# Designing a minibinder for a DUF4157 domain-containing protein from Acidobacteriota

Target sequence: MRLSENSNRLFKEFFDQCRLCEGFEFPDVNVFARRGAWLLTSILMVDGITLGANVFVHPKFTWRTPSDKLNIERKLMAHELAHVLQYKRLGFVRFLRDYIRDFWTIFSKKKKWSPRTWFESYLEIPHEIEARKLADEFIDWVDTPESGIS

Starting binder: DDDLKSSRDFRRHMRRNRRKDRRLRRLQYGFMTPFGAELKKLVDEIDRIKRRAGAGGGWAGLSPAALAEILRAIARKLPIFLELVAELYAAAN

Modelled complex:
Amino acid sequence: MRLSENSNRLFKEFFDQCRLCEGFEFPDVNVFARRGAWLLTSILMVDGITLGANVFVHPKFTWRTPSDKLNIERKLMAHELAHVLQYKRLGFVRFLRDYIRDFWTIFSKKKKWSPRTWFESYLEIPHEIEARKLADEFIDWVDTPESGIS
Amino acid sequence: DDDLKSSRDFRRHMRRNRRKDRRLRRLQYGFMTPFGAELKKLVDEIDRIKRRAGAGGGWAGLSPAALAEILRAIARKLPIFLELVAELYAAAN
Repeated sequence: MRLSENSNRLFKEFFDQCRLCEGFEFPDVNVFARRGAWLLTSILMVDGITLGANVFVHPKFTWRTPSDKLNIERKLMAHELAHVLQYKRLGFVRFLRDYIRDFWTIFSKKKKWSPRTWFESYLEIPHEIEARKLADEFIDWVDTPESGIS
Repeated sequence: DDDLKSSRDFRRHMRRNRRKDRRLRRLQYGFMTPFGAELKKLVDEIDRIKRRAGAGGGWAGLSPAALAEILRAIARKLPIFLELVAELYAAAN
């Protein structure tokens, strides 16, 4: 599934002002929110997973209209789109290698390997810290009266 | 037209689905606890193999025999991990 043109324009406007699209066009993104996305997000205990330009969203962050149109929680979507841009900037292989290396470096040092320490380690990944900051900034930006007008 | 929903809309959606969310979270924890335990056992075994081979913490200098031993350790764990994933999928679906 693809985001609407209005949603793509909104994200492009935000991320352009953050200089995350320098040197490339805002990419087309595919969104998945069915049983495959549920499985991926559930085994990794995350709300969403991004692989290149493909975003897998845990179904609890989505719902469908009677017209089968997917509705998505916008803070999570902004978070995952930050990862799409990180992939574009670094390249697929380099981003994924750095992400996994950073997670393992953090998690392997935990005294106890549990769902809690897994989630704590995920939160400490540098790319995740950046994505959460950008998502918070997107929400502040979209909730201001000026951005609501534009 | 907007396919994006606010955090307020999400919280309302989650209130209507609270029991389903609790069930799915319980299934996730039931998966992650044994998965984490088996993963730790595997990492500890790999570390023991590396120490016996004198490699310290690096991959450089591992003999073919030590590398084969590590690969066999991974292969022994793979069916266990796959079964845990299958149990999670079946229980949720």

Every structure here is computed, and every verdict on binding comes from a prediction rather than a measurement.

## The binder's strand and helices

What does L4N do to binding? Each mutant is compared with the reference, the best design so far. For now that is the starting binder, which has no reliable placement on the target, so its strand residue L4 has no known partners.

Prediction: It weakens binding. The mutant cannot be placed reliably either, so no contact explains the loss.

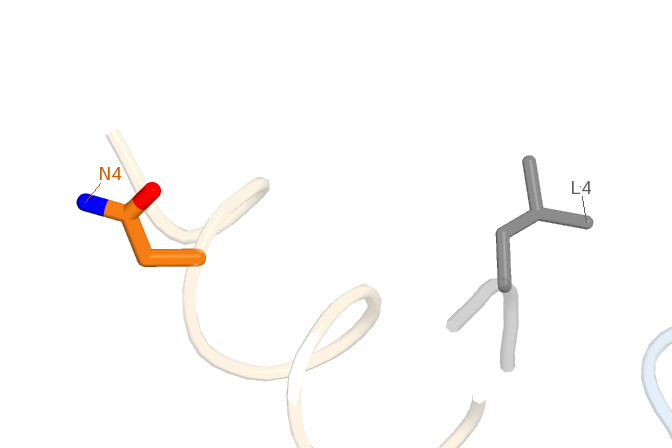
L4N, with the old binder laid onto the new pose and no target residue near enough to draw; close-ups show old side chains in gray, new ones in orange and target residues in blue. Here and below, any dashes link polar atoms that lie close in one sampled model; the text counts only contacts that most of the models share.

Does S6Y, which puts an aromatic ring in the loop after the binder's strand, tend to improve or spoil binding?

Prediction: It tends to spoil it. With the pose uncertain before and after, the cause is unknown.

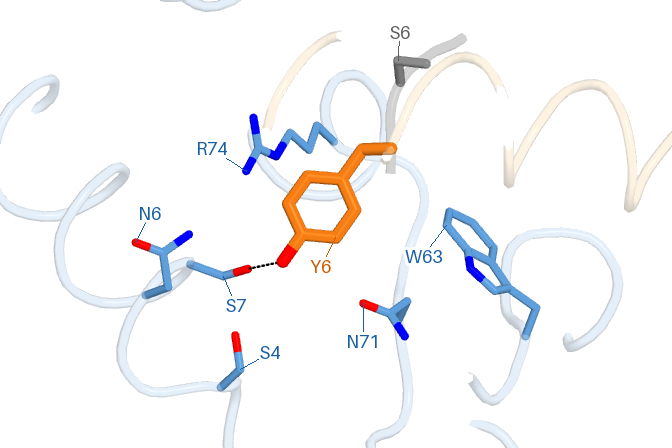
S6Y with target S4, N6, S7, W63, N71 and R74.

Before we order L88V, a shorter side chain in the binder's second helix, does it hurt binding?

Prediction: Yes, binding suffers. Valine suits helices less well than leucine, which may matter, but there are no trustworthy contacts to consult.

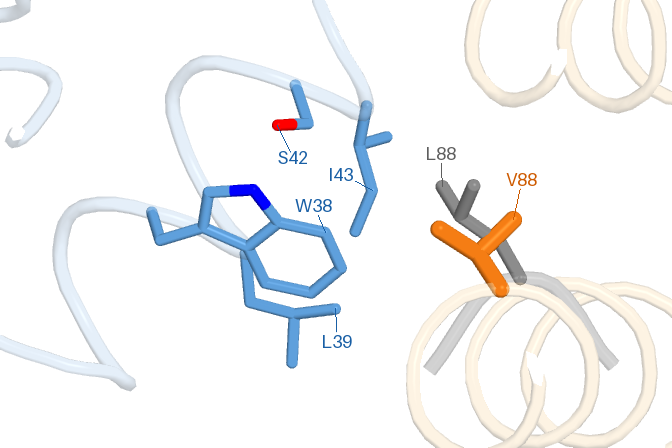
L88V with target W38, L39, S42 and I43.

What happens to binding when F10G removes an aromatic side chain from the binder's first helix?

Prediction: It weakens. The pose stays unresolved, though glycine plausibly costs both nonpolar surface and helix stability.

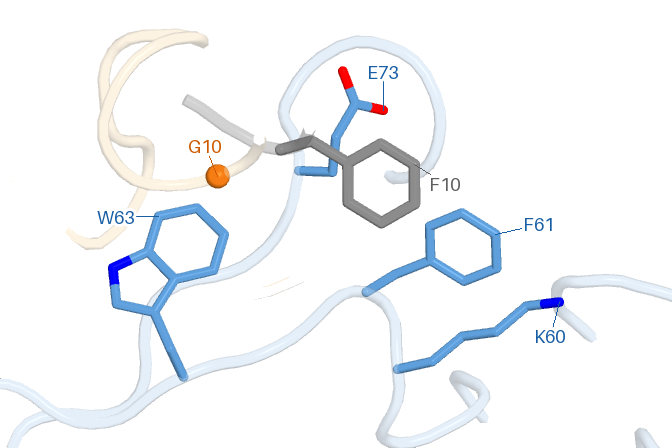
F10G with target K60, F61, W63 and E73.

Do F10L, L24W and Q28M, all in the binder's first helix, together improve or spoil binding?

Prediction: They tend to spoil it. All the new side chains are hydrophobic, yet no convincing interface forms, and none can be blamed alone.

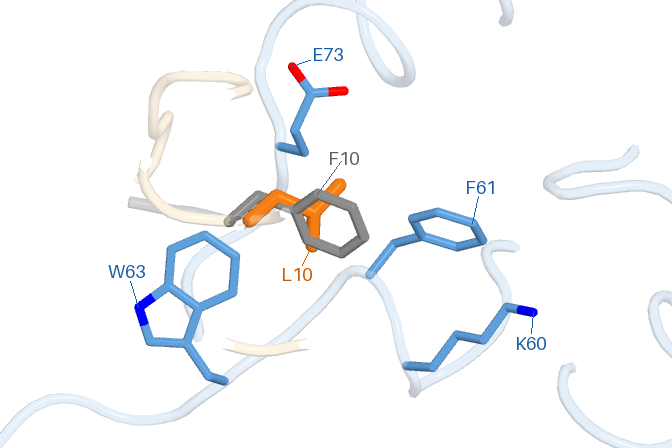
F10L with target K60, F61, W63 and E73.

Would Y89E, which trades a ring for an acid in the binder's second helix, hurt binding?

Prediction: Yes, binding suffers. The placement is too uncertain to tell whether the lost ring or the added charge matters.

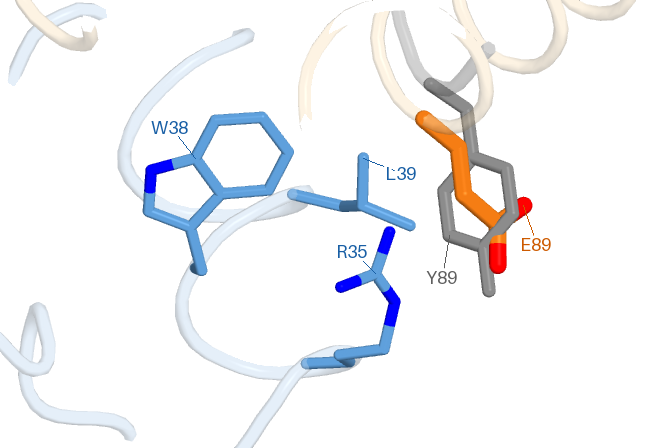
Y89E with target R35, W38 and L39.

What do L24R and Q28S in the binder's first helix, plus A92W in its second, do to binding?

Prediction: They weaken it. Again no dependable pose emerges to explain the result.

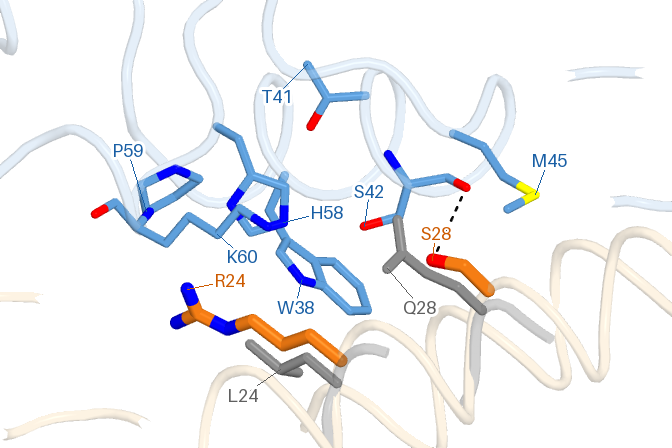
Q28S and L24R with target W38, T41, S42, M45, H58, P59 and K60.

Do K5Y in the binder's strand, H13I in its first helix and A92Y in its second improve or spoil binding?

Prediction: They seem to do neither. The pose remains uncertain, and opposing effects could be cancelling. The reference stays as it is.

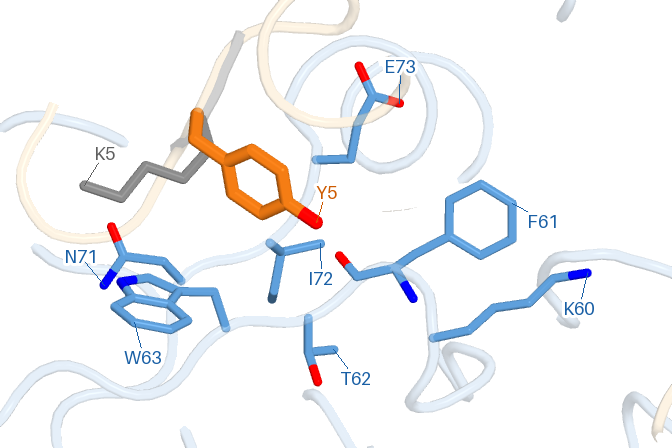
K5Y with target K60, F61, T62, W63, N71, I72 and E73.

## The binder's N-terminal end and helices

Before we order D3E and K5D in the binder's strand, with H13N in its first helix, do they hurt binding?

Prediction: Yes, binding suffers. The strand becomes more acidic, but without a credible pose the loss cannot be tied to charge.

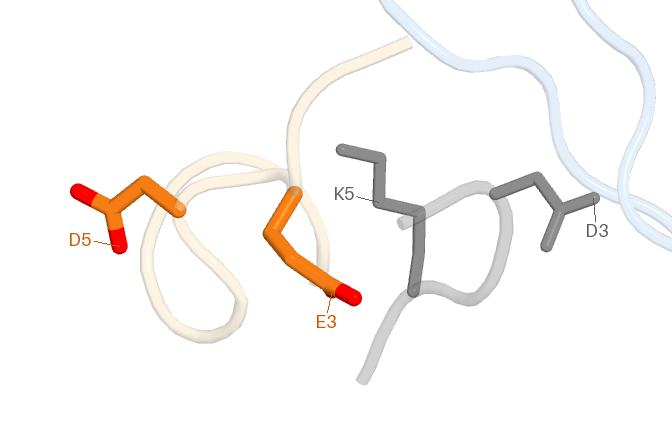
D3E and K5D, with the old binder laid onto the new pose and no target residue near enough to draw.

What do S6G in the binder's loop, R25L in its first helix and L88V in its second do to binding?

Prediction: They weaken it, and the pose is still unsettled. L88V was unfavorable alone and may contribute here.

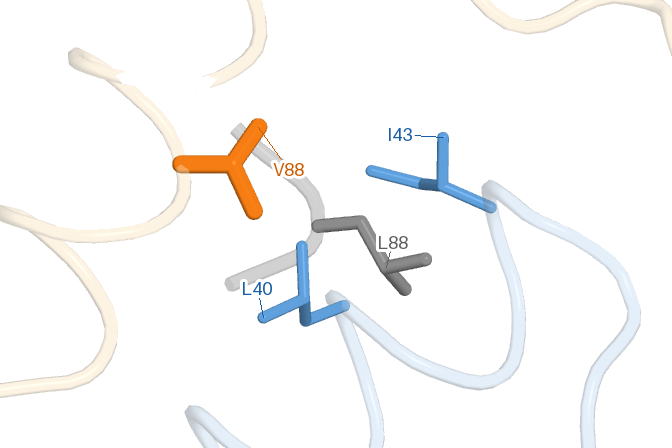
L88V with target L40 and I43, the old binder laid onto the new pose.

Does D2L improve or spoil binding? Binder D2 lies in the N-terminal loop and has no established partners.

Prediction: It improves binding greatly, and a well-defined pose appears. Binder L2 nestles among target M1, L3, V31, L70 and I72. Its backbone pairs with that of target R2 and S4, and also hydrogen bonds to target S4 and S7. Leucine probably suits this hydrophobic pocket, where burying a charged aspartate would be costly. This mutant becomes the reference.

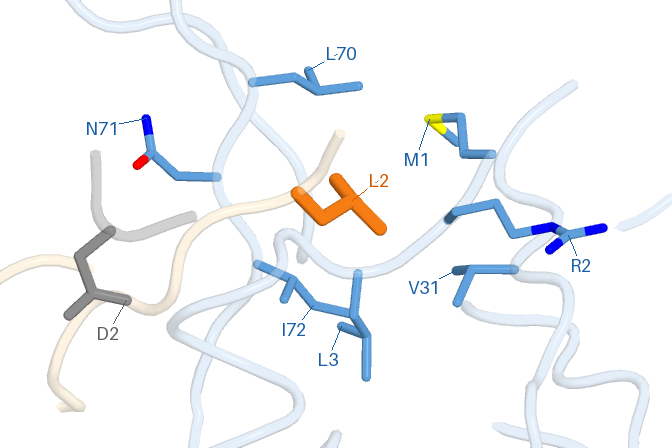
D2L with target M1, R2, L3, V31, L70, N71 and I72, the old binder laid onto the new pose.

Would D1E, G36L and D44E together hurt binding? Binder D1 rests against target S4. In the binder's first helix, G36 only grazes target W113, and D44 has no lasting contact.

Prediction: No, they help a great deal. Binder E1 still meets target S4, and E44 remains unengaged. Binder L36, however, now reaches target F107, W113, S114, P115 and W118. Filling this aromatic patch is the likeliest source of the gain, although no mutant tests G36L alone. All three mutations enter the reference.

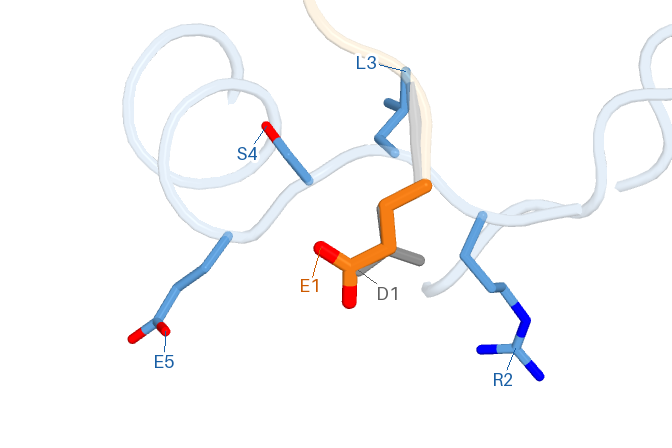
D1E with target R2, L3, S4 and E5.

## The first helix, from target K60 to W113

What do H13W, D21E and L39I do to binding? Binder H13 hydrogen bonds to the backbone of target K60 and lies against target W63. Binder D21 forms a salt bridge with target K60, and binder L39 leans on target W113.

Prediction: They weaken it sharply. Binder W13 touches target K60 but loses the hydrogen bond and W63, while E21 keeps the salt bridge. Binder I39 only brushes target W113, and L36 loses that residue altogether. New contacts, such as binder D9 with target W63, do not compensate. The lost hydrogen bond and the looser hold on W113 are both plausible causes.

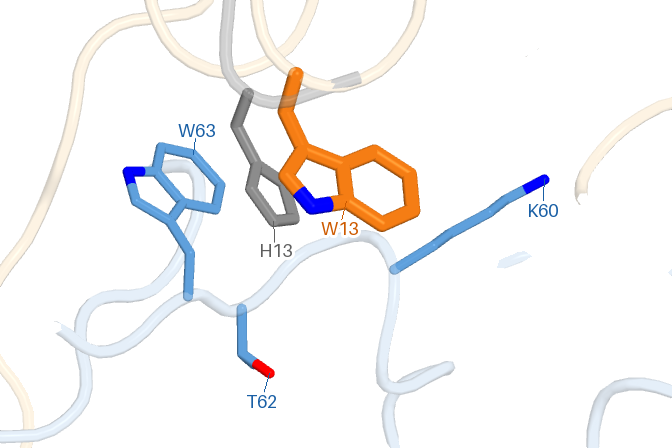
H13W with target K60, T62 and W63.

Do F10R, M32W and T33L improve or spoil binding? Binder F10 sits against target F61, W63 and E73. Binder M32 meets target M45, P115 and W118, and T33 just skims P115.

Prediction: They spoil it badly, despite added contacts. Binder R10 keeps the old neighbors and forms salt bridges with target D47 and E73. Binder W32 adds target I43 and L44, hydrogen bonding to the I43 backbone, and L33 settles against target P115. Yet binder L36 again loses target W113. The bulkier residues may displace the helix, or arginine may replace a ring poorly beside aromatics; this mutant cannot separate the two.

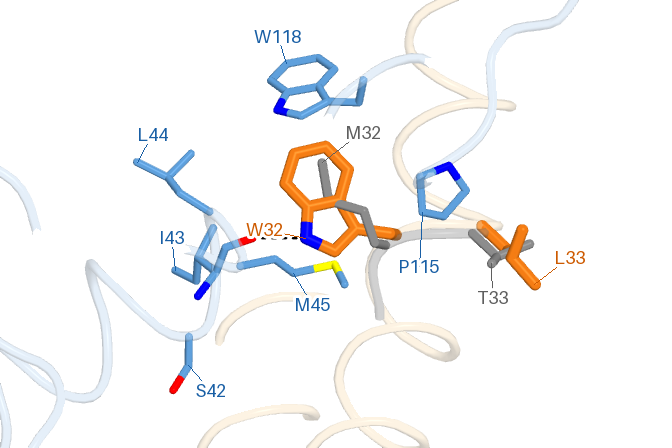
M32W and T33L with target S42, I43, L44, M45, P115 and W118.

Before we order K40S, does it hurt binding? Binder K40 lies against target W113.

Prediction: No, it is essentially neutral. Serine still touches W113, suggesting that lysine's length and charge are dispensable here. Elsewhere, binder F10 gains target K60 and binder L4 loses target M77. The reference keeps K40.

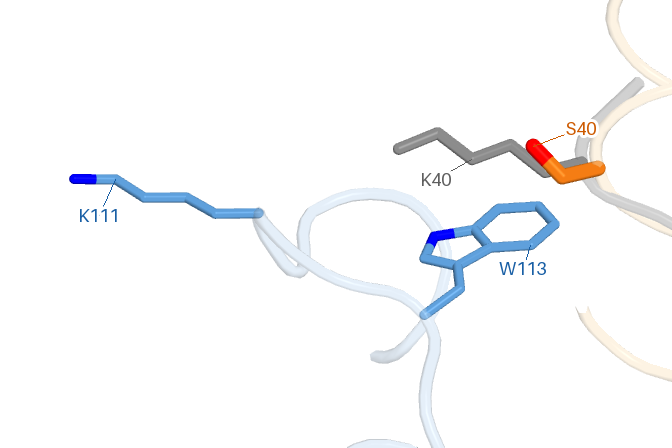
K40S with target K111 and W113.

## The N-terminal pocket and the helix face

What do L2V, Q28R and L39F do to binding? Binder L2 occupies its hydrophobic pocket and also touches target N71. Binder Q28 contacts target S42 and M45, hydrogen bonding to the S42 backbone, and binder L39 rests on target W113.

Prediction: They weaken it. Binder V2 keeps the hydrophobic neighbors and hydrogen bonds, trading its contact with target N71 for one with R2. Binder R28 loses target M45 and moves its hydrogen bond to the backbone of target V46. Binder F39 adds target W104. Valine may fill the pocket less well, but the contacts single out no cause.

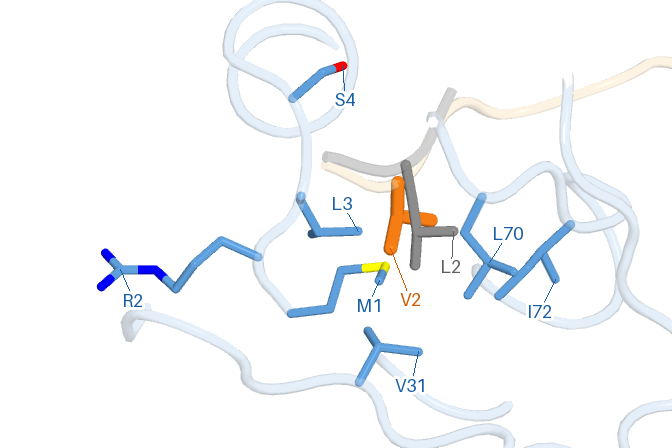
L2V with target M1, R2, L3, S4, V31, L70 and I72.

Does L2R improve or spoil binding? Here only the leucine among target M1, L3, V31, L70 and I72 changes.

Prediction: It tends to spoil it. The arginine still touches target M1, L70 and I72 and hydrogen bonds to S4. It loses target L3, V31 and N71, along with the hydrogen bonds to target R2 and S7. Like the original aspartate, it probably suits this nonpolar site poorly because of its charge.

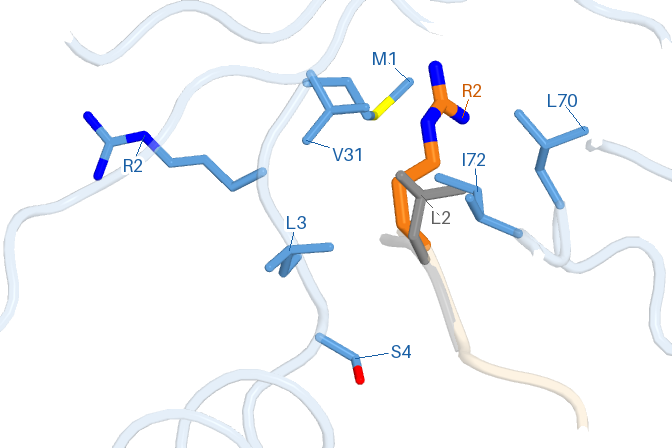
L2R with target M1, R2, L3, S4, V31, L70 and I72.

## What this target wants from a binder

The best design carries D1E, D2L, G36L and D44E. It is predicted to bind far better than the starting binder, with a confidently modelled interface.

Final binder: ELDLKSSRDFRRHMRRNRRKDRRLRRLQYGFMTPFLAELKKLVEEIDRIKRRAGAGGGWAGLSPAALAEILRAIARKLPIFLELVAELYAAAN

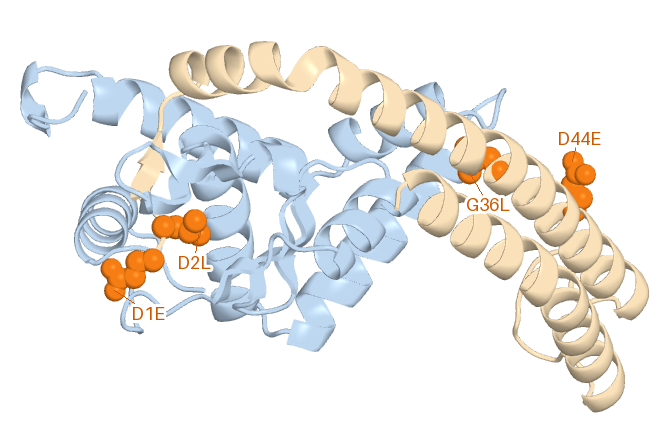
The final complex, with the target in pale blue, the binder in pale orange and the side chains that differ from the start as orange spheres.

The predictions favor two hydrophobic anchors. The best supported is leucine at binder position 2, among target M1, L3, V31, L70 and I72. The other, inferred from a combined mutant, is leucine at binder position 36, against target F107, W113, P115 and W118. Binder M32, L39 and V43 extend that nonpolar patch, while position 40 tolerates serine.

Between the anchors, the model pairs the backbone of binder D3 and K5 with target L70, I72 and R74. It places binder F10's ring against target F61 and W63, and offers target K60 a hydrogen bond from binder H13 and a salt bridge from D21. On the second helix, nonpolar V85, L88 and A92 cover target W38 and L39. These features belong to the favored pose, though their individual contributions to it are untested.

The predictions argue against a charge at binder position 2, and against combinations that pull binder L36 away from target W113, as both sharply weakened mutants do. Extra contacts and salt bridges elsewhere do not make up for the losses in those mutants.